# Mutating a nanobody against a Chloroflexota cyclase

The target is a cyclase from Chloroflexota, possibly a single domain of it: MIHLHIEHGVGNYDAWKAAFDSDPAGRQKSGVRRYRILRPVDNPSTVIIDLEFDRLDQAEALLAAMQQVWKGIGGMFVNPPQWQIAEIMETREY

The starting nanobody, numbered sequentially rather than by an antibody scheme: QVQLQESGGGLVQAGGSLRLSCAASGRTDSINFVGWFRQAPGKEREFVATVFLRTDKTVYADFVKGRFTLSRDNAKNMVYLQMNSLKPEDTAVYYCGALARFEDDDIIIVYLYWGQGTQVTVSS

Predicted complex (target, then binder):
């Protein structure tokens, strides 16, 4: 199970959310199992996007498409996106 | 391929109005969003207003504050920006930008297209 973590600042959350919901990178067809949109409690201008995939190649393909989208709409970001791909080693629910 | 052609720029006094037009042609069925961006000399290009064609939602940058209205004519593949209550700080080159998404053999390819730009100058 693969996790893609993305974070960036937004000046206008509603504008960014409209872009995200339009799915320009093709998230819906890229094998995303689930995603979460988070806001740090101590930095409400930051958006965190966490996505899960079965395979690394799926996460890499979506990230490449997202990077093309970011070249076009980078003016919506207060700071450039940062990202990390990780393997999920353990999940536990209590 | 998508081609974009802006028009409607010009010189206007503060408080005045202009209407920008963007004509889209080519593979217009592949456009996911289209909108307006602006760039003043020595500054970065900034988002002004965008419509997302699959959801029909329009979003505006905060500095617009209700002064600009984006509209479109789907039959003519036209997008308009009505700019009212113009201020000297609105002086910039205004670009129409469109993001297109293409699917080719399970590969998703995304391209961003720009028009040539149209100058808007607001004198005080």
């Amino acid at each position: 199970m693969i996790h893609l973590h993305i974070e960036h600042g937004v000046g206008n959350y509603d504008a960014w959310k409209a872009a995200f919901d339009s799915d320009p990178a093709g998230r819906q067809k890229s094998g995303v199992r689930r995603y979460r949109i988070l806001r740090p409690v101590d930095n409400p201008s930051t958006v965190i996007i966490d996505l899960e995939f079965d395979r690394l190649d799926q996460a890499e393909a979506l990230l490449a498409a997202m990077q093309q989208v970011w070249k076009g709409i980078g003016g919506m970001f207060v700071n450039p996106p940062q990202w990390q791909i990780a393997e999920i080693m353990e999940t536990r629910e209590y | 391929q998508v081609q974009l052609q802006e028009s409607g720029g010009g010189l206007v006094q503060a408080g005045g109005s202009l209407r920008l037009s963007c004509a889209a042609s080519g593979r217009t069925d592949s456009i996911n969003f289209v909108g307006w961006f602006r760039q003043a000399p020595g500054k970065e290009r900034e988002f002004v207003a965008t419509v997302f064609l699959r959801t029909d939602k329009t979003v505006y940058a905060d500095f617009v504050k209700g002064r600009f209205t984006l509209s479109r004519d789907n039959a003519k593949n036209m997008v308009y920006l009505q700019m009212n209550s113009l201020k000297p700080e609105d002086t910039a080159v205004y670009y129409c930008g469109a993001l297109a998404r293409f699917e080719d053999d399970d590969i998703i390819i995304v391209y961003l297209y720009w028009g040539q730009g149209t100058q808007v100058t607001v004198s005080s």

All structures and effects here come from comparing computer predictions, and none is measured.

1. Does the nanobody mutation F33→Y compromise predicted binding? Result: It doesn't; it strengthens it. In CDR1, F33 rests against the target's I73. Tyrosine keeps that contact and adds hydrogen bonds to the backbone of the target's V69 and I73, while the binder's F52 also reaches I73. The likely benefit is a hydroxyl that finds polar partners without giving up the aromatic ring. This candidate becomes the baseline, the design on which further mutations are made.

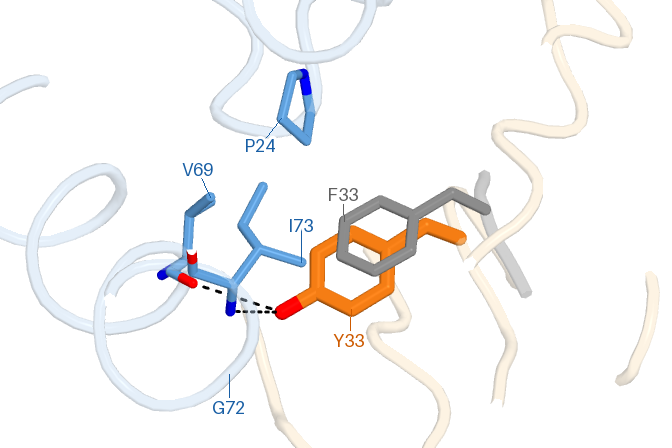
F33→Y beside the target's P24, V69, G72 and I73, with the old side chain in gray, the new one in orange and target residues in blue. These views use one predicted model apiece and draw its polar contacts as dashes; the text counts only contacts that most of the models share.

2. Does binding get worse or better with T55→V and R101→Q together? Result: Better, the prediction says. In CDR2, V55 keeps threonine's contact with the target's S22 and adds D21. In CDR3, Q101 preserves arginine's hydrogen bonds to the backbone of the target's D23 and P24, but leans on P24 instead of G26. The binder's N32 gains hydrogen bonds to S22, and its Y33 meets P24. The fit around this target loop seems closer, though neither mutation can be credited alone. Both join the baseline.

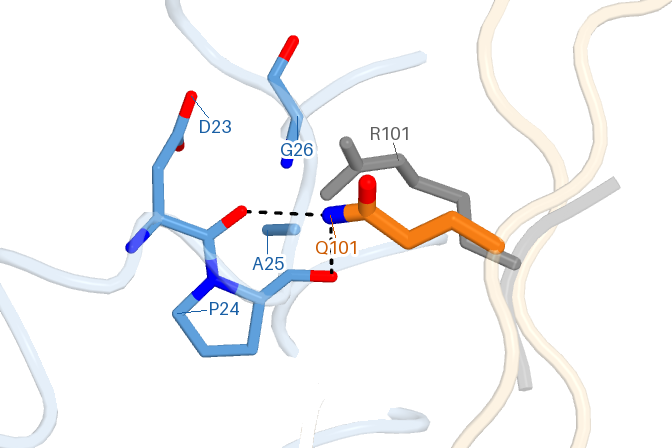
R101→Q with the target's D23, P24, A25 and G26.

3. Is it true that the R54→N variant binds more poorly than the baseline? Result: Yes, far more poorly in the model. R54, in CDR2, hydrogen-bonds to the backbone of the target's S22 and D23, where a helix gives way to a loop. Asparagine holds S22 but loses D23. The binder's N32 also loses its bonds to S22, and Y33 leaves the target's P24, though it gains a backbone bond to G72. A short, neutral side chain may serve this acidic stretch poorly. R54 stays.

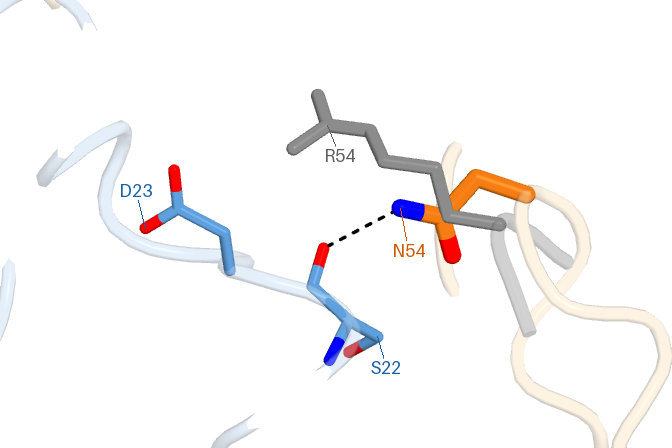
R54→N with the target's S22 and D23.

4. Plainly, does L99→K help or harm binding? Result: It harms predicted binding severely. L99, in CDR3, lies against the target's P24 and V69, both nonpolar. With lysine, the model cannot place the nanobody reliably, so there are no new contacts to interpret. A plausible reason is that a charged group would have to shed water in a spot with nothing to compensate it. The baseline keeps leucine.

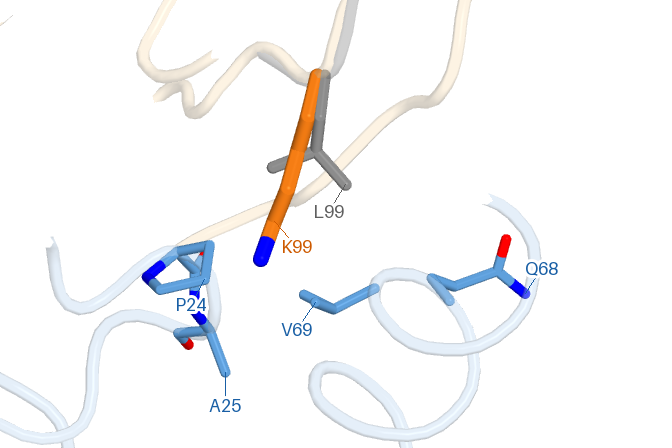
L99→K laid onto the earlier design's pose, near the target's P24, A25, Q68 and V69.

5. Would ordering L112→P give me a better binder than I have now? Result: No, a worse one is predicted. L112, in CDR3, sits against the target's K71 and G72, whereas proline only grazes Q68 and G72. The binder's Y33 and W114 gain contacts with G72, but its F37 loses G72, Y33 loses P24 and F52 loses I73. Proline constrains the backbone and has no amide hydrogen, which may explain why the disturbance spreads. The mutation is dropped.

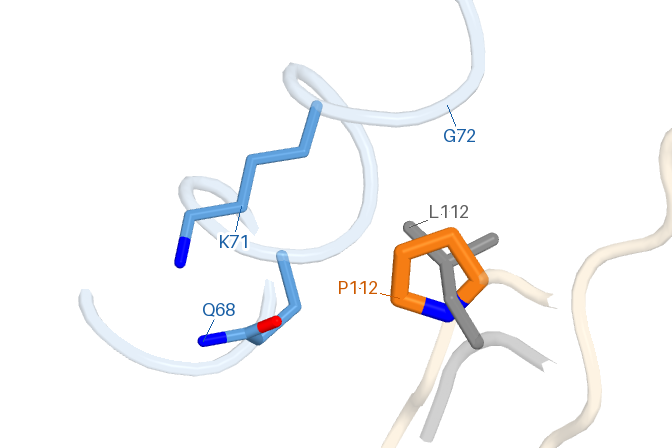
L112→P with the target's Q68, K71 and G72.

6. Is F52→E harmful or helpful? Result: Very harmful, going by the prediction. The CDR2 ring of F52 spans the target's A19, S22 and I73, bridging two helical stretches. With glutamate, no dependable complex emerges. Replacing a broad hydrophobic face with a negative charge probably suits neither this largely nonpolar patch nor the target's nearby acidic residues. F52 remains.

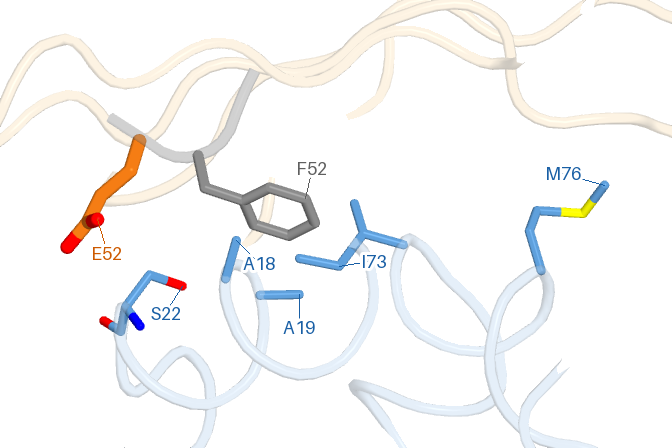
F52→E with the target's A18, A19, S22, I73 and M76.

7. Does combining Y33→F with V55→I compromise binding? Result: Yes, predicted binding is weaker. F33 still touches the target's P24 and I73 and adds G72, but has no hydroxyl for the bond to I73's backbone. The larger I55 keeps the target's S22 and trades D21 for A18, while the neighboring R54 loses its bond to D23. The first candidate suggests that removing the hydroxyl contributes, but the share due to I55 is unknown. Neither mutation is kept.

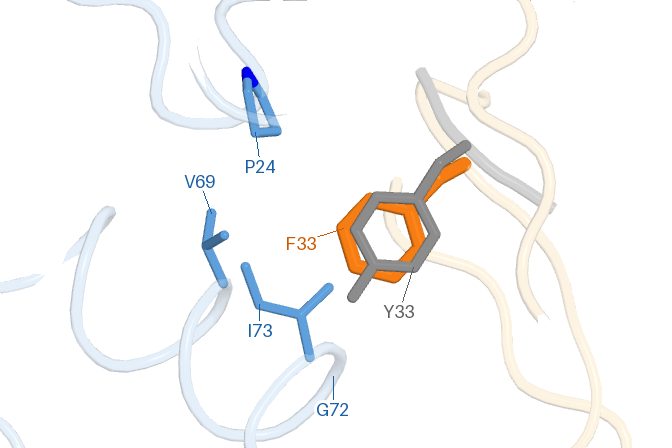
Y33→F with the target's P24, V69, G72 and I73.

8. Does binding get worse or better with V110→F? Result: Much worse, according to the model. V110, in CDR3, fits against A65 and Q68 on a target helix. Phenylalanine leaves the nanobody without a trustworthy position on the target. Both side chains are hydrophobic, so the likely trouble is shape: a large, rigid ring may not fit where a compact branch does. Valine stays.

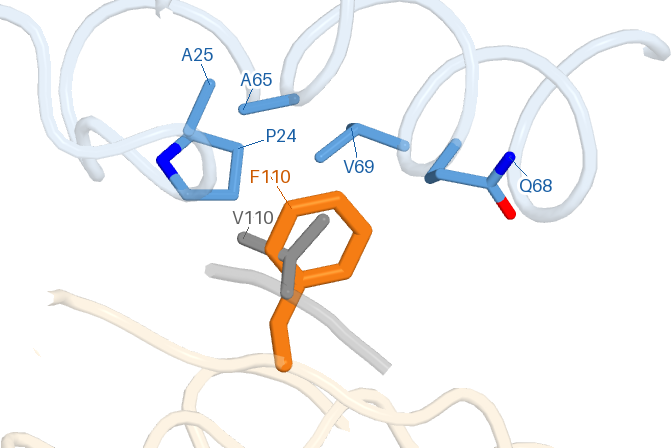
V110→F with the target's P24, A25, A65, Q68 and V69.

9. Is it true that V110→Q with L112→Q binds more poorly than the baseline? Result: Yes, the prediction is far poorer. In the baseline these CDR3 residues line one stretch of the target, V110 at A65 and Q68, and L112 at K71 and G72. With glutamine at both, the binding mode becomes uncertain. Longer, polar side chains may spoil the close fit, but this candidate cannot show which mutation matters more. Both are discarded.

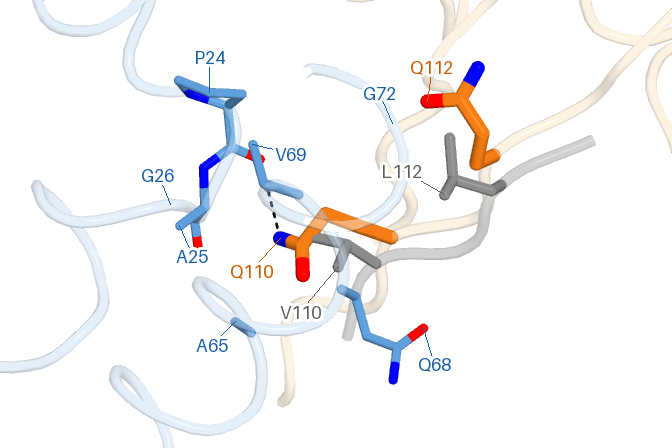
V110→Q and L112→Q with the target's P24, A25, G26, A65, Q68, V69 and G72.

10. Put simply, does Y33→L help or harm? Result: It harms, and the predicted loss is large. Tyrosine covers the target's P24 and I73 and bonds to I73's backbone, while leucine merely brushes I73. The binder's N32 loses a hydrogen bond to S22, V55 loses D21, and the framework residue F47 slips from the target's M76 to G75. Hydrophobicity alone seems insufficient at position 33, where leucine lacks tyrosine's reach and flat face. Y33 is retained.

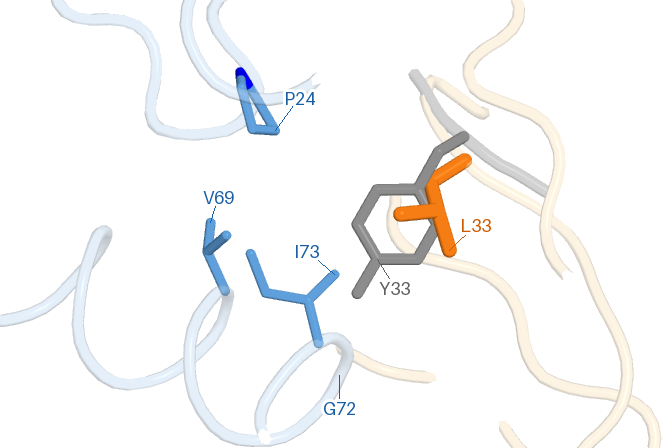
Y33→L with the target's P24, V69, G72 and I73.

11. Would ordering Y33→I give me a better binder? Result: No, it is expected to be worse. Isoleucine maintains contact with the target's P24 and I73, which may be why it costs less than leucine. It cannot make tyrosine's hydrogen bond, however. The binder's N32 also loses its bonds to the target's S22, and L99 parts from P24, suggesting that the ring helps seat its neighbors. The baseline is unchanged.

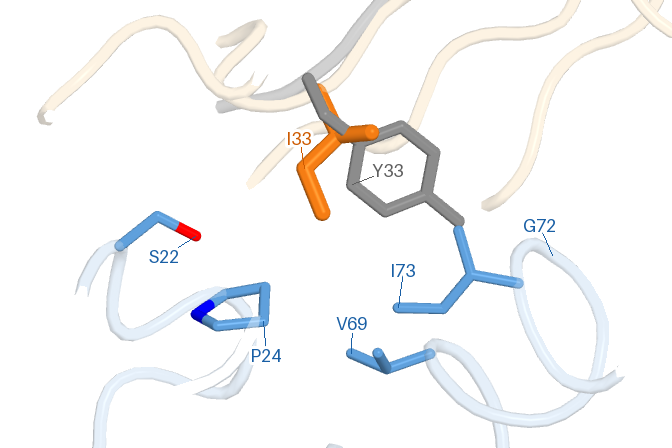
Y33→I with the target's S22, P24, V69, G72 and I73.

12. Is R54→K harmful or helpful? Result: Apparently neither, as predicted binding is about the same. Lysine stays against the target's S22 but gives up arginine's backbone hydrogen bonds to S22 and D23. Those bonds therefore look dispensable, and their loss is unlikely to explain the asparagine result. What arginine and lysine share is length and positive charge, either of which could matter near the target's D21 and D23. With no gain, R54 stays.

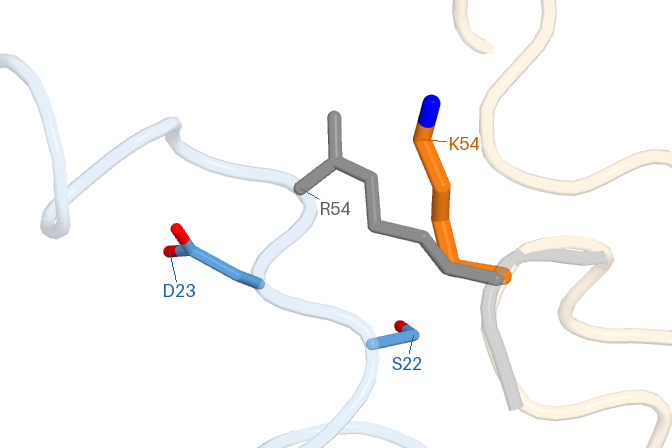
R54→K with the target's S22 and D23.

13. Does L99→Y compromise binding? Result: Yes, heavily, in the prediction. Leucine's contacts with the target's P24 and V69 give way to a complex too uncertain to read. Tyrosine is uncharged, but it is bulkier than leucine and ends in a polar group. Taken with the lysine candidate, this suggests a site that wants a medium-sized, nonpolar side chain. L99 is kept.

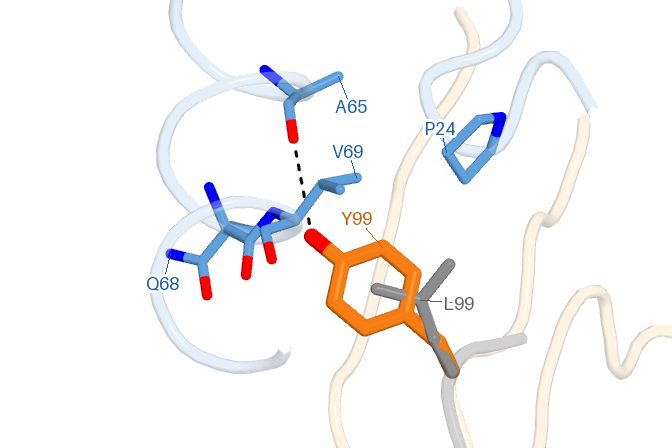
L99→Y with the target's P24, A65, Q68 and V69.

14. Does binding get worse or better with F52→L plus L112→I? Result: Far worse, the model indicates. L52 touches the target's A18 and A19 but no longer reaches S22 or I73. I112 keeps leucine's contacts with the target's K71 and G72. The binder's N32 and R54 both lose hydrogen bonds to S22. The contacts point toward the missing ring at position 52, although neither mutation is tested alone. Neither is carried forward.

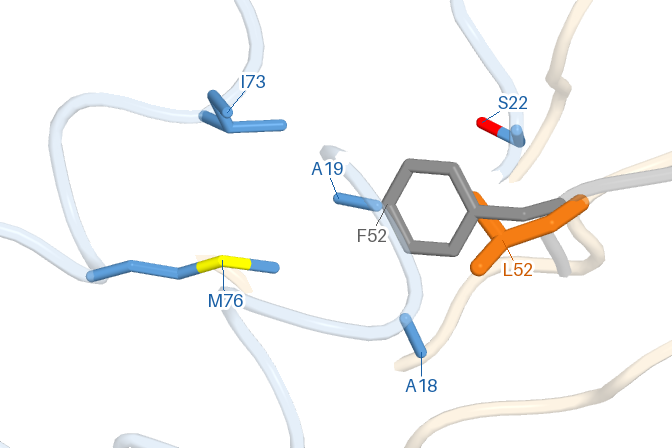
F52→L with the target's A18, A19, S22, I73 and M76.

15. Is it true that V110→K binds more poorly than the baseline? Result: Yes, it is predicted to be much weaker. Valine's fit against the target's A65 and Q68 is replaced by no credible binding arrangement. Lysine is long and charged, and like phenylalanine and glutamine it is larger than valine. Limited room is a reasonable common explanation, with charge perhaps adding to the cost. V110 remains.

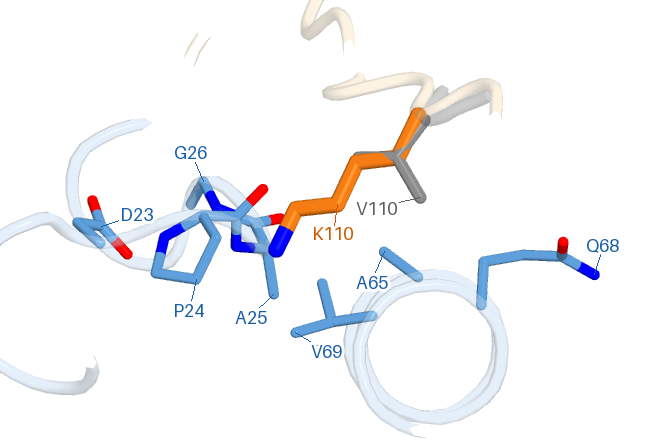
V110→K laid onto the earlier design's pose, near the target's D23, P24, A25, G26, A65, Q68 and V69.

16. In plain terms, does L112→T help or harm? Result: It helps predicted binding. Threonine gives up the target's K71, keeps G72, and gains both contact with I73 and a hydrogen bond to its backbone. The binder's Y33 loses its own bond to that backbone but now reaches the target's A19 and F77. Framework F37 moves from G72 to I73, and N32 loses a bond to S22. A small residue able to hydrogen-bond seems to let the surfaces settle together more closely. T112 enters the baseline.

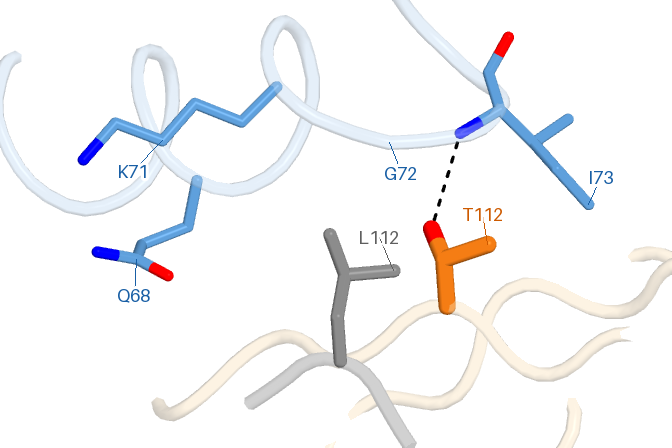
L112→T with the target's Q68, K71, G72 and I73.

17. Would ordering N32→T give me a better binder than I have now? Result: No, an equivalent one, as modelled. N32, in CDR1, bonds to the backbone of the target's S22 and rests on P24. Threonine loses the bond and only skims P24. The small consequence suggests that N32 contributes little, so its lost bonds in earlier candidates may be signs of a shifted interface rather than the cause of the setbacks. N32 stays.

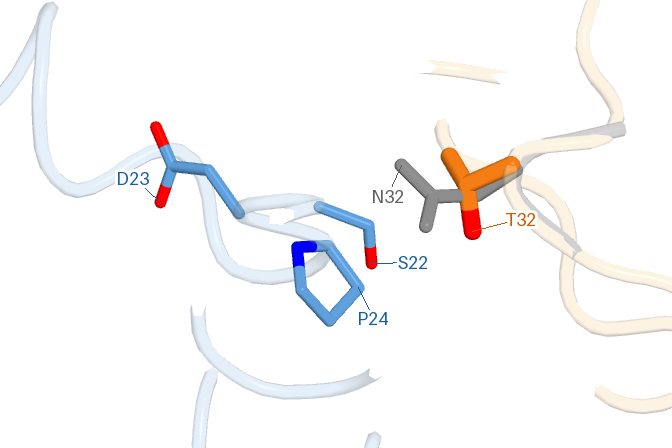
N32→T with the target's S22, D23 and P24.

18. Is T50→I harmful or helpful? Result: Harmful, the prediction suggests. T50, in CDR2, makes only glancing contact with the target's F77, and isoleucine is just as marginal against I73 and M76. The nanobody shifts, however. Its F47 gains the target's M76, and F52 and V55 gain S22, but Y33 loses A19 and F77, and F37 loses M76. The added bulk may displace better contacts than it creates. The baseline keeps threonine.

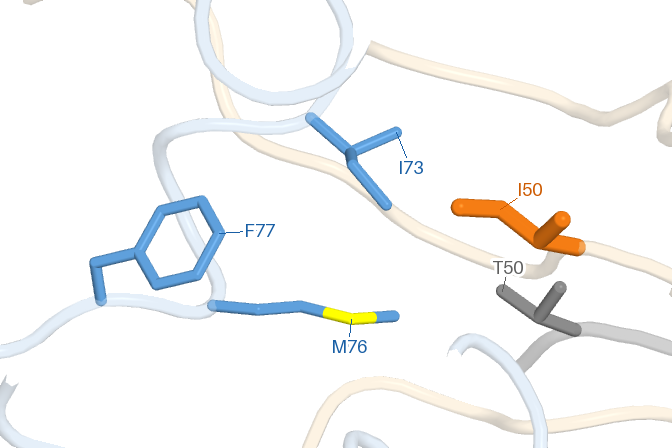
T50→I with the target's I73, M76 and F77.

19. Does Y33→K compromise binding? Result: Yes, predicted binding falls sharply. In this baseline, Y33 is surrounded by the target's A19, P24, I73 and F77, all nonpolar. With lysine, the model finds no convincing way to dock the nanobody. Losing the ring and putting a charge in such a pocket are both likely to be costly. Y33 stays.

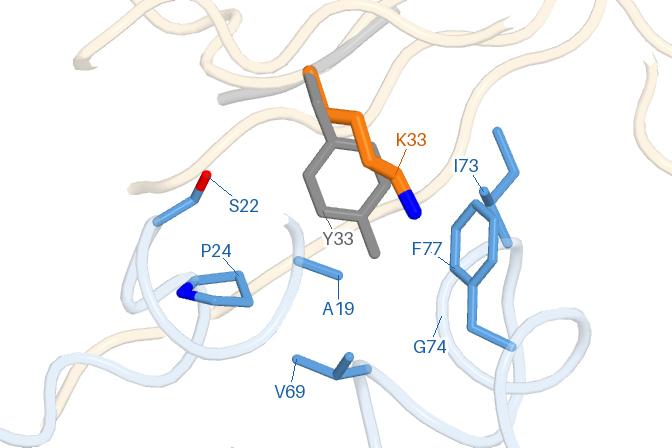
Y33→K laid onto the earlier design's pose, near the target's A19, S22, P24, V69, I73, G74 and F77.

The best design overall is candidate 16, carrying F33→Y, T55→V, R101→Q and L112→T. Its modelled interface is confident, and it is predicted to bind far better than the starting nanobody.

Its sequence: QVQLQESGGGLVQAGGSLRLSCAASGRTDSINYVGWFRQAPGKEREFVATVFLRVDKTVYADFVKGRFTLSRDNAKNMVYLQMNSLKPEDTAVYYCGALAQFEDDDIIIVYTYWGQGTQVTVSS

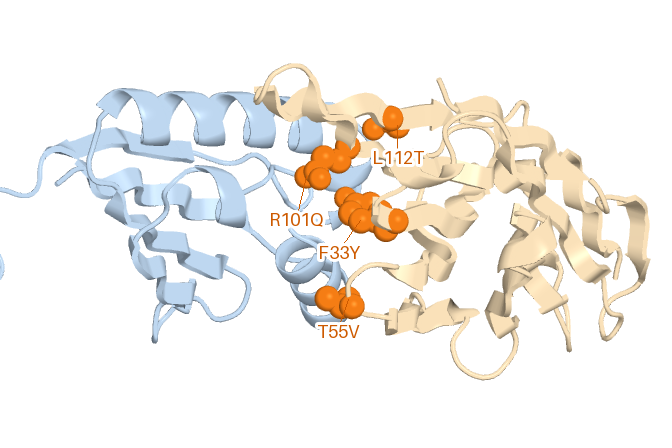
The whole final complex, with the target in pale blue, the binder in pale orange and side chains that differ from the start as orange spheres.

So what does this target want? The predictions favor aromatic rings over the nonpolar surface formed by its A15, A18, A19, P24, I73 and F77. Tyrosine at binder position 33 outperforms every alternative tried, although its early hydrogen bonds are absent from the final model. Phenylalanine is favored at 52. The framework residues F37, R45, F47 and W114 extend this coverage around the target's I73, M76 and F77, though none is varied here.

In CDR3, the predictions favor modest side chains: leucine at 99 against the target's P24 and V69, valine at 110 against Q68 and V69, and threonine at 112, where it can bond to the backbone of I73.

Around the target's D21 to P24, they favor a long, positive residue at binder position 54, either arginine or lysine. V55 and Q101 are supported as a pair, and position 32 accepts asparagine or threonine. The binder's E103 keeps a salt bridge to the target's K29, but its value is untested.

The predictions argue against the charged residues tried at binder positions 33, 52, 99 and 110, and against extra bulk at 50, 99 and 110. They also disfavor aliphatic replacements for the ring at 33, asparagine at 54 and proline at 112.